Designing a nanobody against a Micromonosporaceae CAP domain-containing protein

The site on this CAP domain-containing protein from Micromonosporaceae poses a problem of mixed chemistry. Aromatic rings lie among small hydroxyl side chains, histidines and exposed backbone, so a binder has to cover nonpolar surface while replacing the hydrogen bonds that polar groups would otherwise make with water.

Target sequence: MTENKALTAAARTHSAWMAQTGTFSHTGNAGSNFVARAKAAGYAKPSAENIAYGYRTADTVVQGWMNSTGHRTNILNCKSTTVGVGVVFSASGTPYYTQDFGF

Starting nanobody: QVQLVETGGGLVQPGGSLKLSCAASGSDFTFDHMGWYRQAPGKQRELVATMLPDGIIYSEDSVKGRFTISRDNAKNTVYLQMNSLKPEDTAVYYCNAFNEDYPDEQYWGQGTQVTVSS

Predicted complex (target, then binder):
Amino acid sequence: MTENKALTAAARTHSAWMAQTGTFSHTGNAGSNFVARAKAAGYAKPSAENIAYGYRTADTVVQGWMNSTGHRTNILNCKSTTVGVGVVFSASGTPYYTQDFGF
Amino acid sequence: QVQLVETGGGLVQPGGSLKLSCAASGSDFTFDHMGWYRQAPGKQRELVATMLPDGIIYSEDSVKGRFTISRDNAKNTVYLQMNSLKPEDTAVYYCNAFNEDYPDEQYWGQGTQVTVSS
Repeated sequence: MTENKALTAAARTHSAWMAQTGTFSHTGNAGSNFVARAKAAGYAKPSAENIAYGYRTADTVVQGWMNSTGHRTNILNCKSTTVGVGVVFSASGTPYYTQDFGF
Repeated sequence: QVQLVETGGGLVQPGGSLKLSCAASGSDFTFDHMGWYRQAPGKQRELVATMLPDGIIYSEDSVKGRFTISRDNAKNTVYLQMNSLKPEDTAVYYCNAFNEDYPDEQYWGQGTQVTVSS
């Protein structure tokens, strides 16, 4: 699975919005879902999105996602060929993570 | 109906302690996420501490070392032990819970007032 710059930009933008608003949701700025955000960043075929908050390191967030059935399915999906990850800390120090996948 | 009920708030002097409890009722399952937010007058609600999946604990930097979060899954209850309380901890404290697969379907308690004043 290969990093994609458009998915990374979409993921970072959503993490920034969550960190700024304190809202933990797949629904983002202007009511957008991850498909709309990925396409706006220039990626045509988004496949899935994982979000998390509060984990202090990348290793712990990945472990947390792997221990969740729905998130683990998105990570292990053989049809996904690309990934982008963004992390943004809120003013109070809370890290917000977004992981977007593509076909 | 899922309901979250906070107890344990009150008025306390600086340096004092309170223990908040939040019991979830009306659900036959435990939540993947249970935690505490607070909102001071004129400020946005902020995450204070949460139990993440896998027993991982997050606490914001300003409460680290003073507040301890714990949960009892058999009772579907989350606790916040607050020590060394400061006037800046004054806020309404809200319990929050949701399942990891449904982050858009979050449950909130009514809030409990914590006031730290001489």

Residues are numbered sequentially along each chain, without an antibody numbering scheme. All structures and outcomes here come from computer predictions assessed at the interface, and none is measured. Each round makes its swaps in the best design so far, called the parent, and is compared with it.

At the start, the binder's CDR2 and nearby framework cover the target from Tyr53 to Arg56, along with Thr94 and Pro95. CDR3 reaches target Phe24, Ser25, His26 and Ile51, and also Ser68 and His71.

Round 1 pairs p.Asp54Gly with p.Tyr58His, both in CDR2, and computed binding goes up. Binder Asp54 gives up its hydrogen bond to target Asn67, and the glycine has no lasting contact. His58 keeps the tyrosine's contact with target Gly54 and a hydrogen bond to Thr94, but lets go of Arg56, Pro95 and the Thr94 backbone.

Elsewhere, binder Asp61 trades its salt bridge with target Arg56 for a backbone hydrogen bond with Ser92, and binder Asp101 gains a bond to the backbone of target Gly70. The bonds from binder Ser59 to target Arg56 and from binder Glu100 to target His71 disappear. The smaller residues may let the nanobody settle differently, though neither can be credited alone. Both swaps carry forward.

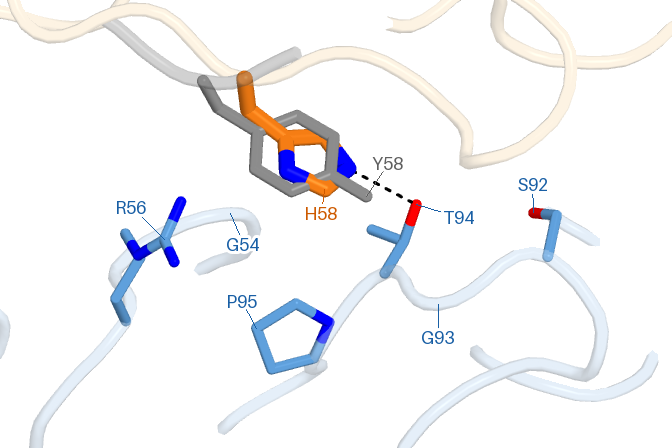
The p.Tyr58His swap near target Gly54, Arg56, Thr94 and Pro95, with the old side chain gray, the new one orange and target residues blue. The close-ups each come from a single predicted structure, whose polar contacts are dashed; some don't hold up in repeat predictions, and the text doesn't count them.

Round 2 makes p.Leu52Ala in CDR2 and p.Glu100Asp in CDR3. The pair is predicted to destabilize the complex greatly, and the nanobody can no longer be placed reliably. In the parent, Leu52 lies against target Tyr53, Gly54 and Tyr55, while Glu100 rests on target His71. Alanine would remove most of that nonpolar cover, and aspartate would hold the charge on a shorter arm. Either could matter, and the parent stays.

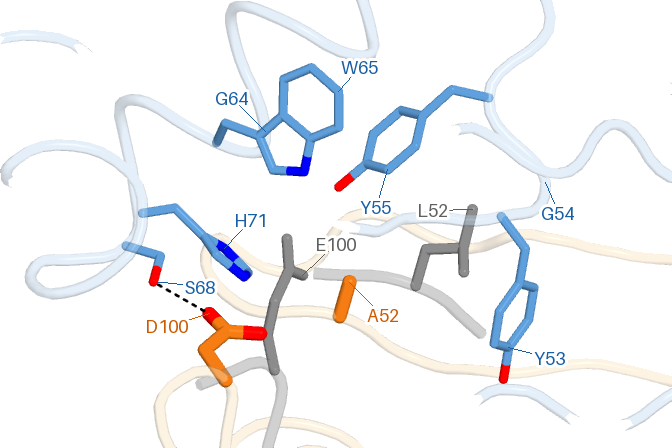
The p.Leu52Ala and p.Glu100Asp swaps with target Tyr53, Gly54, Tyr55, Ser68 and His71.

With p.His33Asn in CDR1 and p.Glu100Thr in CDR3, round 3 is predicted to stabilize the complex. Binder His33 leans on target Tyr53, whereas Asn33 only grazes it. Likewise, Thr100 exchanges the glutamate's contact with target His71 for a light brush against Ser68 and His71. These thinner contacts do not explain the gain. Removing a charge that has no salt bridge might help, but the swaps are not separated. Both join the parent.

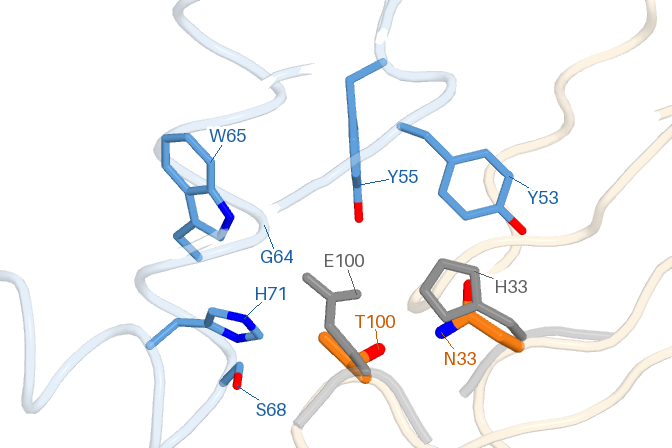
The p.His33Asn and p.Glu100Thr swaps with target Tyr53, Tyr55, Ser68 and His71.

Round 4 brings p.His58Arg together with p.Asp101Asn, and computed binding goes down sharply, leaving no trustworthy binding geometry. The parent's His58 fits against target Gly54 and Thr94, and its Asp101 hydrogen bonds to target Ser68, His71 and the Gly70 backbone. Arginine would put a long, positive side chain near target Arg56. Asparagine would remove a charge and turn an accepting oxygen into a donating amide group. Neither swap is kept.

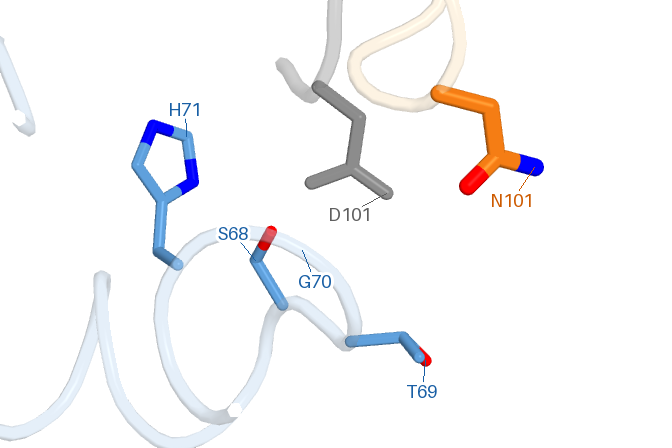
The p.Asp101Asn swap, superimposed on the parent's pose, beside target Ser68, Thr69, Gly70 and His71.

In round 5, the CDR3 swaps p.Thr100Gln and p.Asp104Tyr are predicted to destabilize the complex severely. The model finds no dependable placement, and the parent remains. Thr100 has only glancing contact to lose, but Asp104 hydrogen bonds to target Ser25 and the His26 backbone. A bulky phenol is unlikely to reproduce the geometry of that short carboxylate, although the longer glutamine may also contribute.

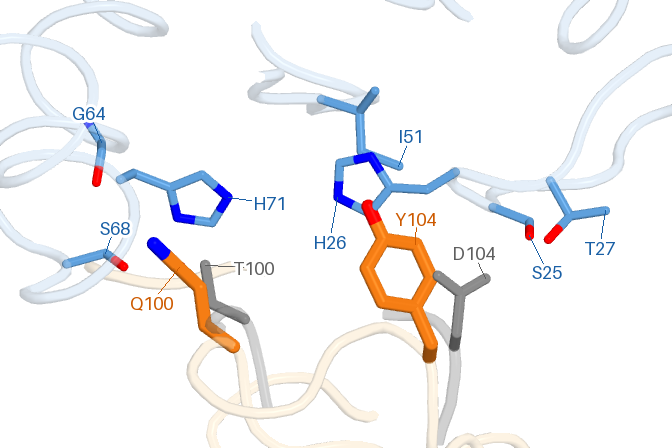
The p.Thr100Gln and p.Asp104Tyr swaps, overlaid on the parent's pose, with target Ser25, His26, Ser68 and His71.

Round 6 tries p.Pro103Met alone in CDR3, and computed binding goes down. Methionine touches the same target residues as proline: Phe24, His26 and Ile51. However, neighboring Asp104 loses its hydrogen bond to target Ser25, and binder framework Gln44 loses its hold on target Thr21. Proline restricts the backbone, so it may be shaping the loop as well as covering this patch. It stays in the parent.

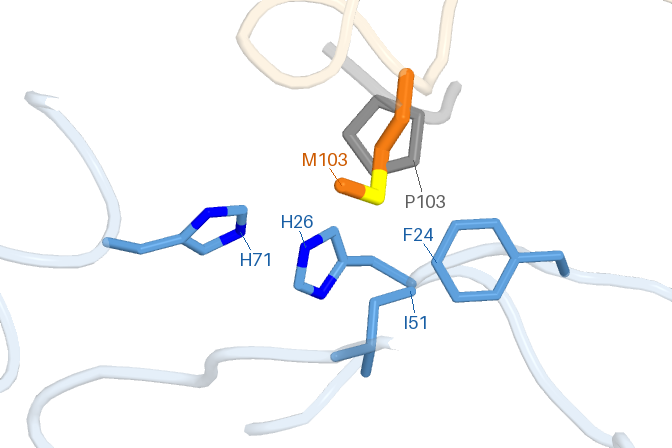
The p.Pro103Met swap among target Phe24, His26, Ile51 and His71.

Round 7 puts p.Pro103Ala at the same position, which is also predicted to destabilize the complex and is set aside. Alanine still reaches target Phe24 but falls short of His26 and Ile51. Since both a longer and a shorter nonpolar side chain do less well, the likely advantage of proline is its combination of compact bulk and rigidity.

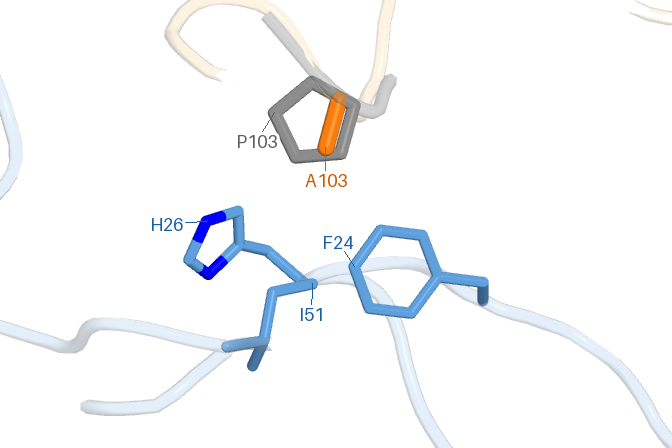
The p.Pro103Ala swap beside target Phe24, His26 and Ile51.

Computed binding goes down steeply in round 8, which combines p.Thr50Val in CDR2 with p.Asp104Gln. The position of the nanobody becomes uncertain, and both swaps are dropped. The parent's Thr50 touches target Tyr53 and hydrogen bonds to it; valine has a similar shape but no hydroxyl. Glutamine is longer than Asp104 and neutral, which may spoil the bonds to target Ser25 and His26. The loss cannot be divided between them.

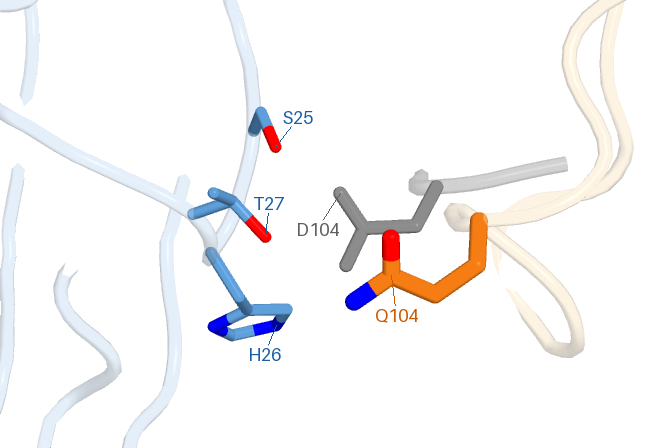
The p.Asp104Gln swap, placed on the parent's pose, near target Ser25, His26 and Thr27.

Round 9 introduces p.Ile56Trp in CDR2 and p.Asp104Asn, with a large predicted destabilization and no credible arrangement of the complex. Ile56 lies against target Tyr55 in the parent, where tryptophan would need much more room. Asparagine keeps the size of aspartate, so this could point to a need for charge at binder position 104, but the tryptophan prevents a firm conclusion. The parent is unchanged.

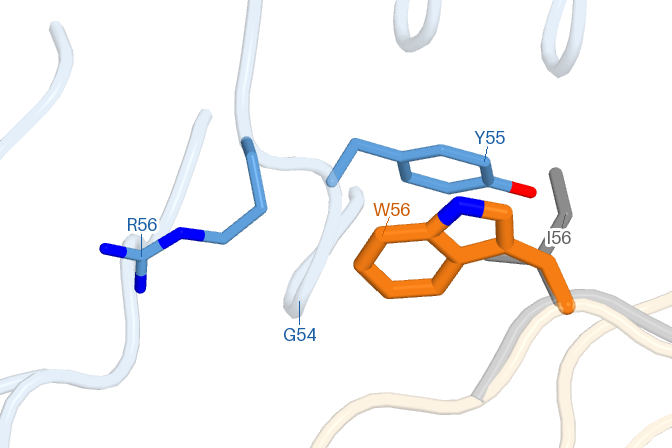
The p.Ile56Trp swap, shown on the parent's pose, with target Gly54, Tyr55 and Arg56.

For round 10 the swaps are p.His58Leu and p.Asp101Ile, and computed binding goes far down, with no reliable fit to inspect. Both replace a polar side chain with hydrocarbon. Leucine cannot make the histidine's hydrogen bond to target Thr94, and isoleucine cannot stand in for the carboxylate at target Ser68, Gly70 and His71. Those groups would plausibly be left without partners. Neither swap carries forward.

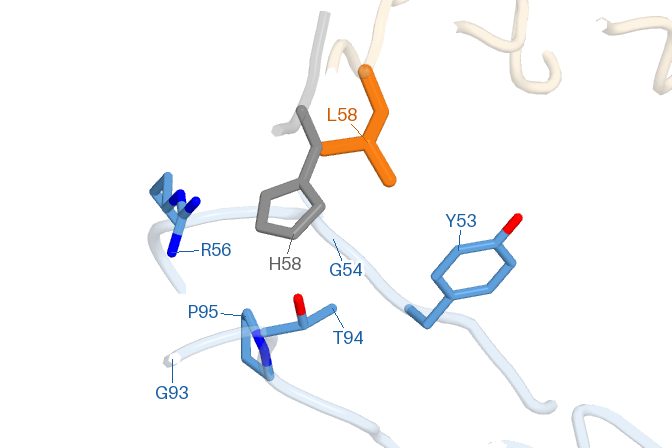
The p.His58Leu swap among target Tyr53, Gly54, Arg56, Thr94 and Pro95.

Round 11 consists of p.Asp104Ile alone, which is predicted to destabilize the complex heavily and leaves its geometry unresolved. Here a single position accounts for the loss. The branched, nonpolar side chain offers no hydrogen bond to target Ser25 or the His26 backbone, which suggests that this edge of the site needs a polar partner. Asp104 is retained.

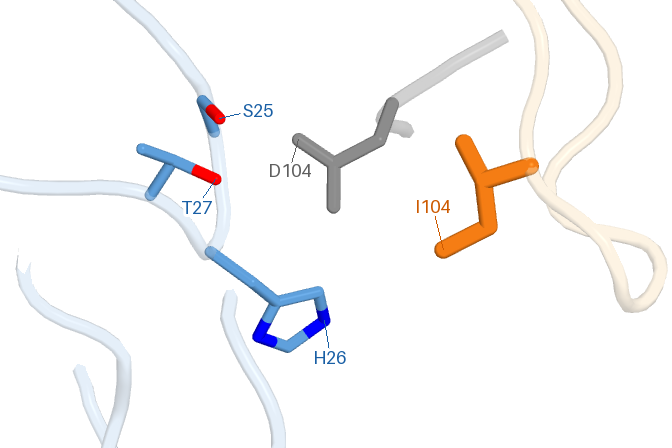
The p.Asp104Ile swap, superimposed on the parent's pose, next to target Ser25, His26 and Thr27.

Round 12 joins p.His58Leu to p.Asp101Asn. Computed binding again goes down by a wide margin, no placement is convincing, and the parent holds. Leucine forfeits the bond to target Thr94, and asparagine, although polar, may be a poor substitute for aspartate around target Ser68, Gly70 and His71. Because rounds 4, 10 and 12 all change both binder positions, they do not reveal which is the more sensitive.

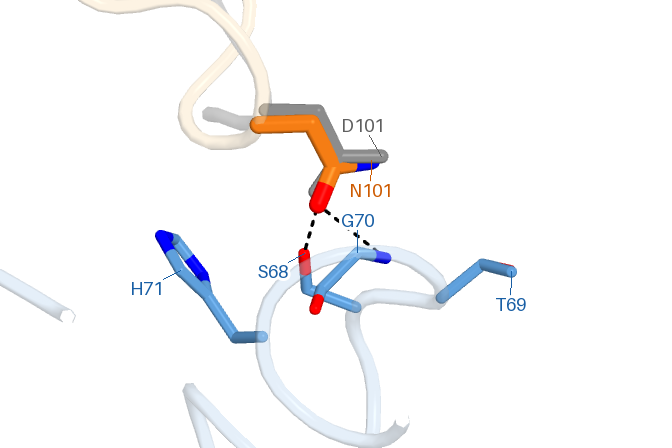
The p.Asp101Asn swap with target Ser68, Thr69, Gly70 and His71.

Round 13 makes the single CDR1 swap p.Asn33Gln, and computed binding goes up. Where asparagine only skims target Tyr53, glutamine hydrogen bonds to it, presumably because the extra methylene brings the amide within reach. Binder framework Tyr37 also gains a hydrogen bond to Tyr53, and the Thr100 backbone gains one to target His71. Binder Gln44 loses its contacts with target Gln20 and Thr21, so these appear dispensable. Gln33 becomes part of the parent.

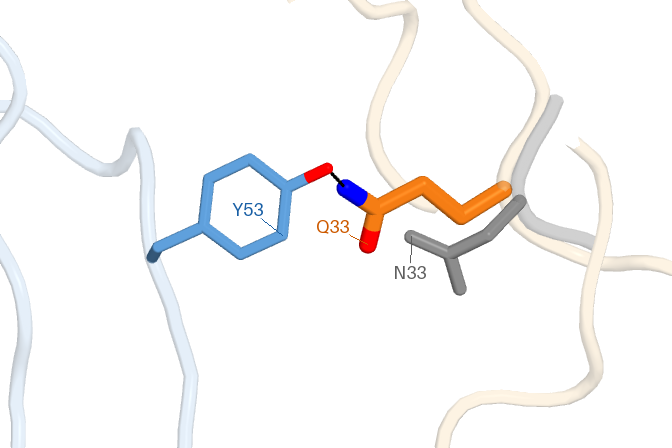
The p.Asn33Gln swap beside target Tyr53.

In round 14, p.Ser59Thr in CDR2 and p.Asn96Arg at the base of CDR3 are predicted to destabilize the complex greatly, with no well-defined way of docking. Ser59 has no persistent target contact in the parent, and Asn96 is only just in touch with target Tyr53, so lost contacts explain little. A long, charged arginine may crowd the surroundings of Tyr53, but an effect of the threonine cannot be excluded. Both are discarded.

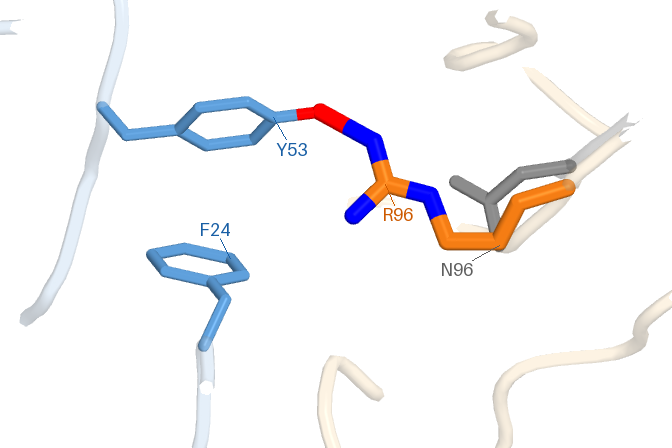
The p.Asn96Arg swap near target Phe24 and Tyr53.

Round 15 tests p.Asp104Gly by itself, and computed binding goes down substantially. In this parent, Asp104 rests against target Ser25 and hydrogen bonds to it. Glycine keeps no stable contact, and a new bond from binder Asp101 to the backbone of target His71 does not compensate. Since glycine adds no bulk, crowding cannot account for every loss at this position; the aspartate itself seems to contribute, and it stays.

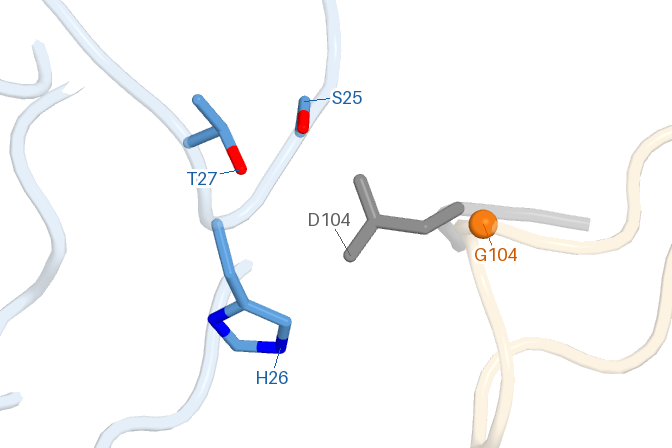
The p.Asp104Gly swap with target Ser25, His26 and Thr27.

Round 16 combines p.Asp104Thr and p.Gln106Lys in CDR3, and the predicted destabilization is large. Threonine makes only faint contact with target Ser25 and does not keep the hydrogen bond. Lysine preserves the glutamine's bond to the backbone of target Phe24 and adds contact with that residue. The change at 104 is the likelier cause, given rounds 11 and 15, though the lysine is never tested alone. The parent stands.

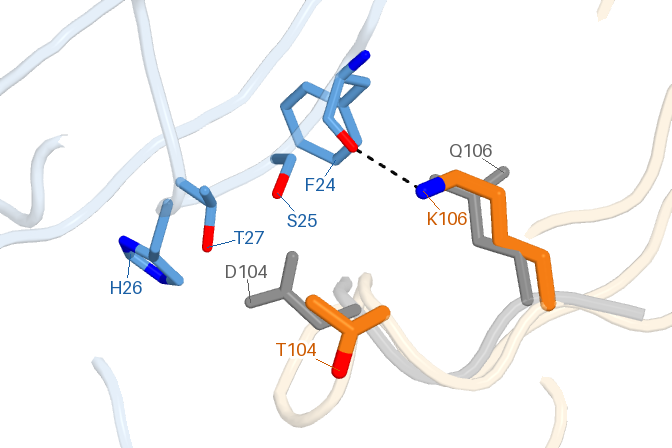
The p.Asp104Thr and p.Gln106Lys swaps with target Phe24, Ser25, His26 and Thr27.

The best design overall is the one from round 13, which differs from the start by p.His33Gln, p.Asp54Gly, p.Tyr58His and p.Glu100Thr. Its computed binding is far above that of the starting nanobody, although its predicted interface is only moderately confident.

Final nanobody: QVQLVETGGGLVQPGGSLKLSCAASGSDFTFDQMGWYRQAPGKQRELVATMLPGGIIHSEDSVKGRFTISRDNAKNTVYLQMNSLKPEDTAVYYCNAFNTDYPDEQYWGQGTQVTVSS

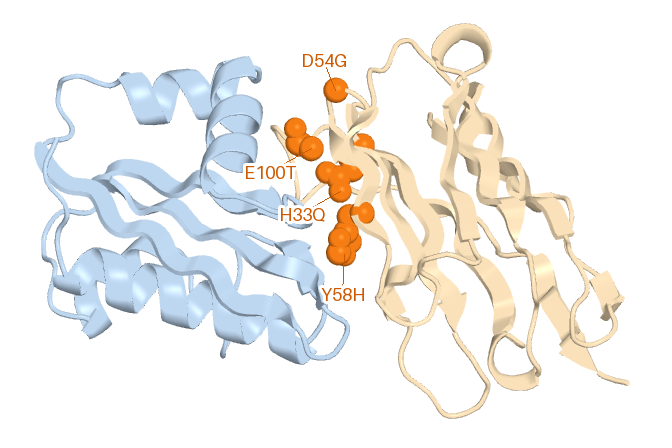
The whole final complex, with the target pale blue, the binder pale orange and the side chains that differ from the start as orange spheres.

Around target Tyr53, the predictions favor polar side chains long enough to hydrogen bond, as binder Gln33 and Tyr37 do, with Leu47 and Thr50 covering the ring. Binder Leu52 and Ile56 supply medium-sized nonpolar surface at target Tyr55, and His58 offers a compact polar ring to target Gly54 and Thr94. The target's Phe24, His26 and Ile51 patch prefers the rigid Pro103 to methionine or alanine, with binder Phe98 also against Phe24.

At the polar edges, the predictions favor short carboxylates: binder Asp104 at target Ser25, and Asp101 at target Ser68, Gly70 and His71, next to a small, neutral Thr100. The case for Asp104 and Pro103 rests on single swaps, so replacing them is the clearest thing to avoid. More tentatively, since the evidence comes from paired swaps, the predictions argue against changing His58 and Asp101 together, shrinking Leu52, or adding bulk at binder positions 56 and 96.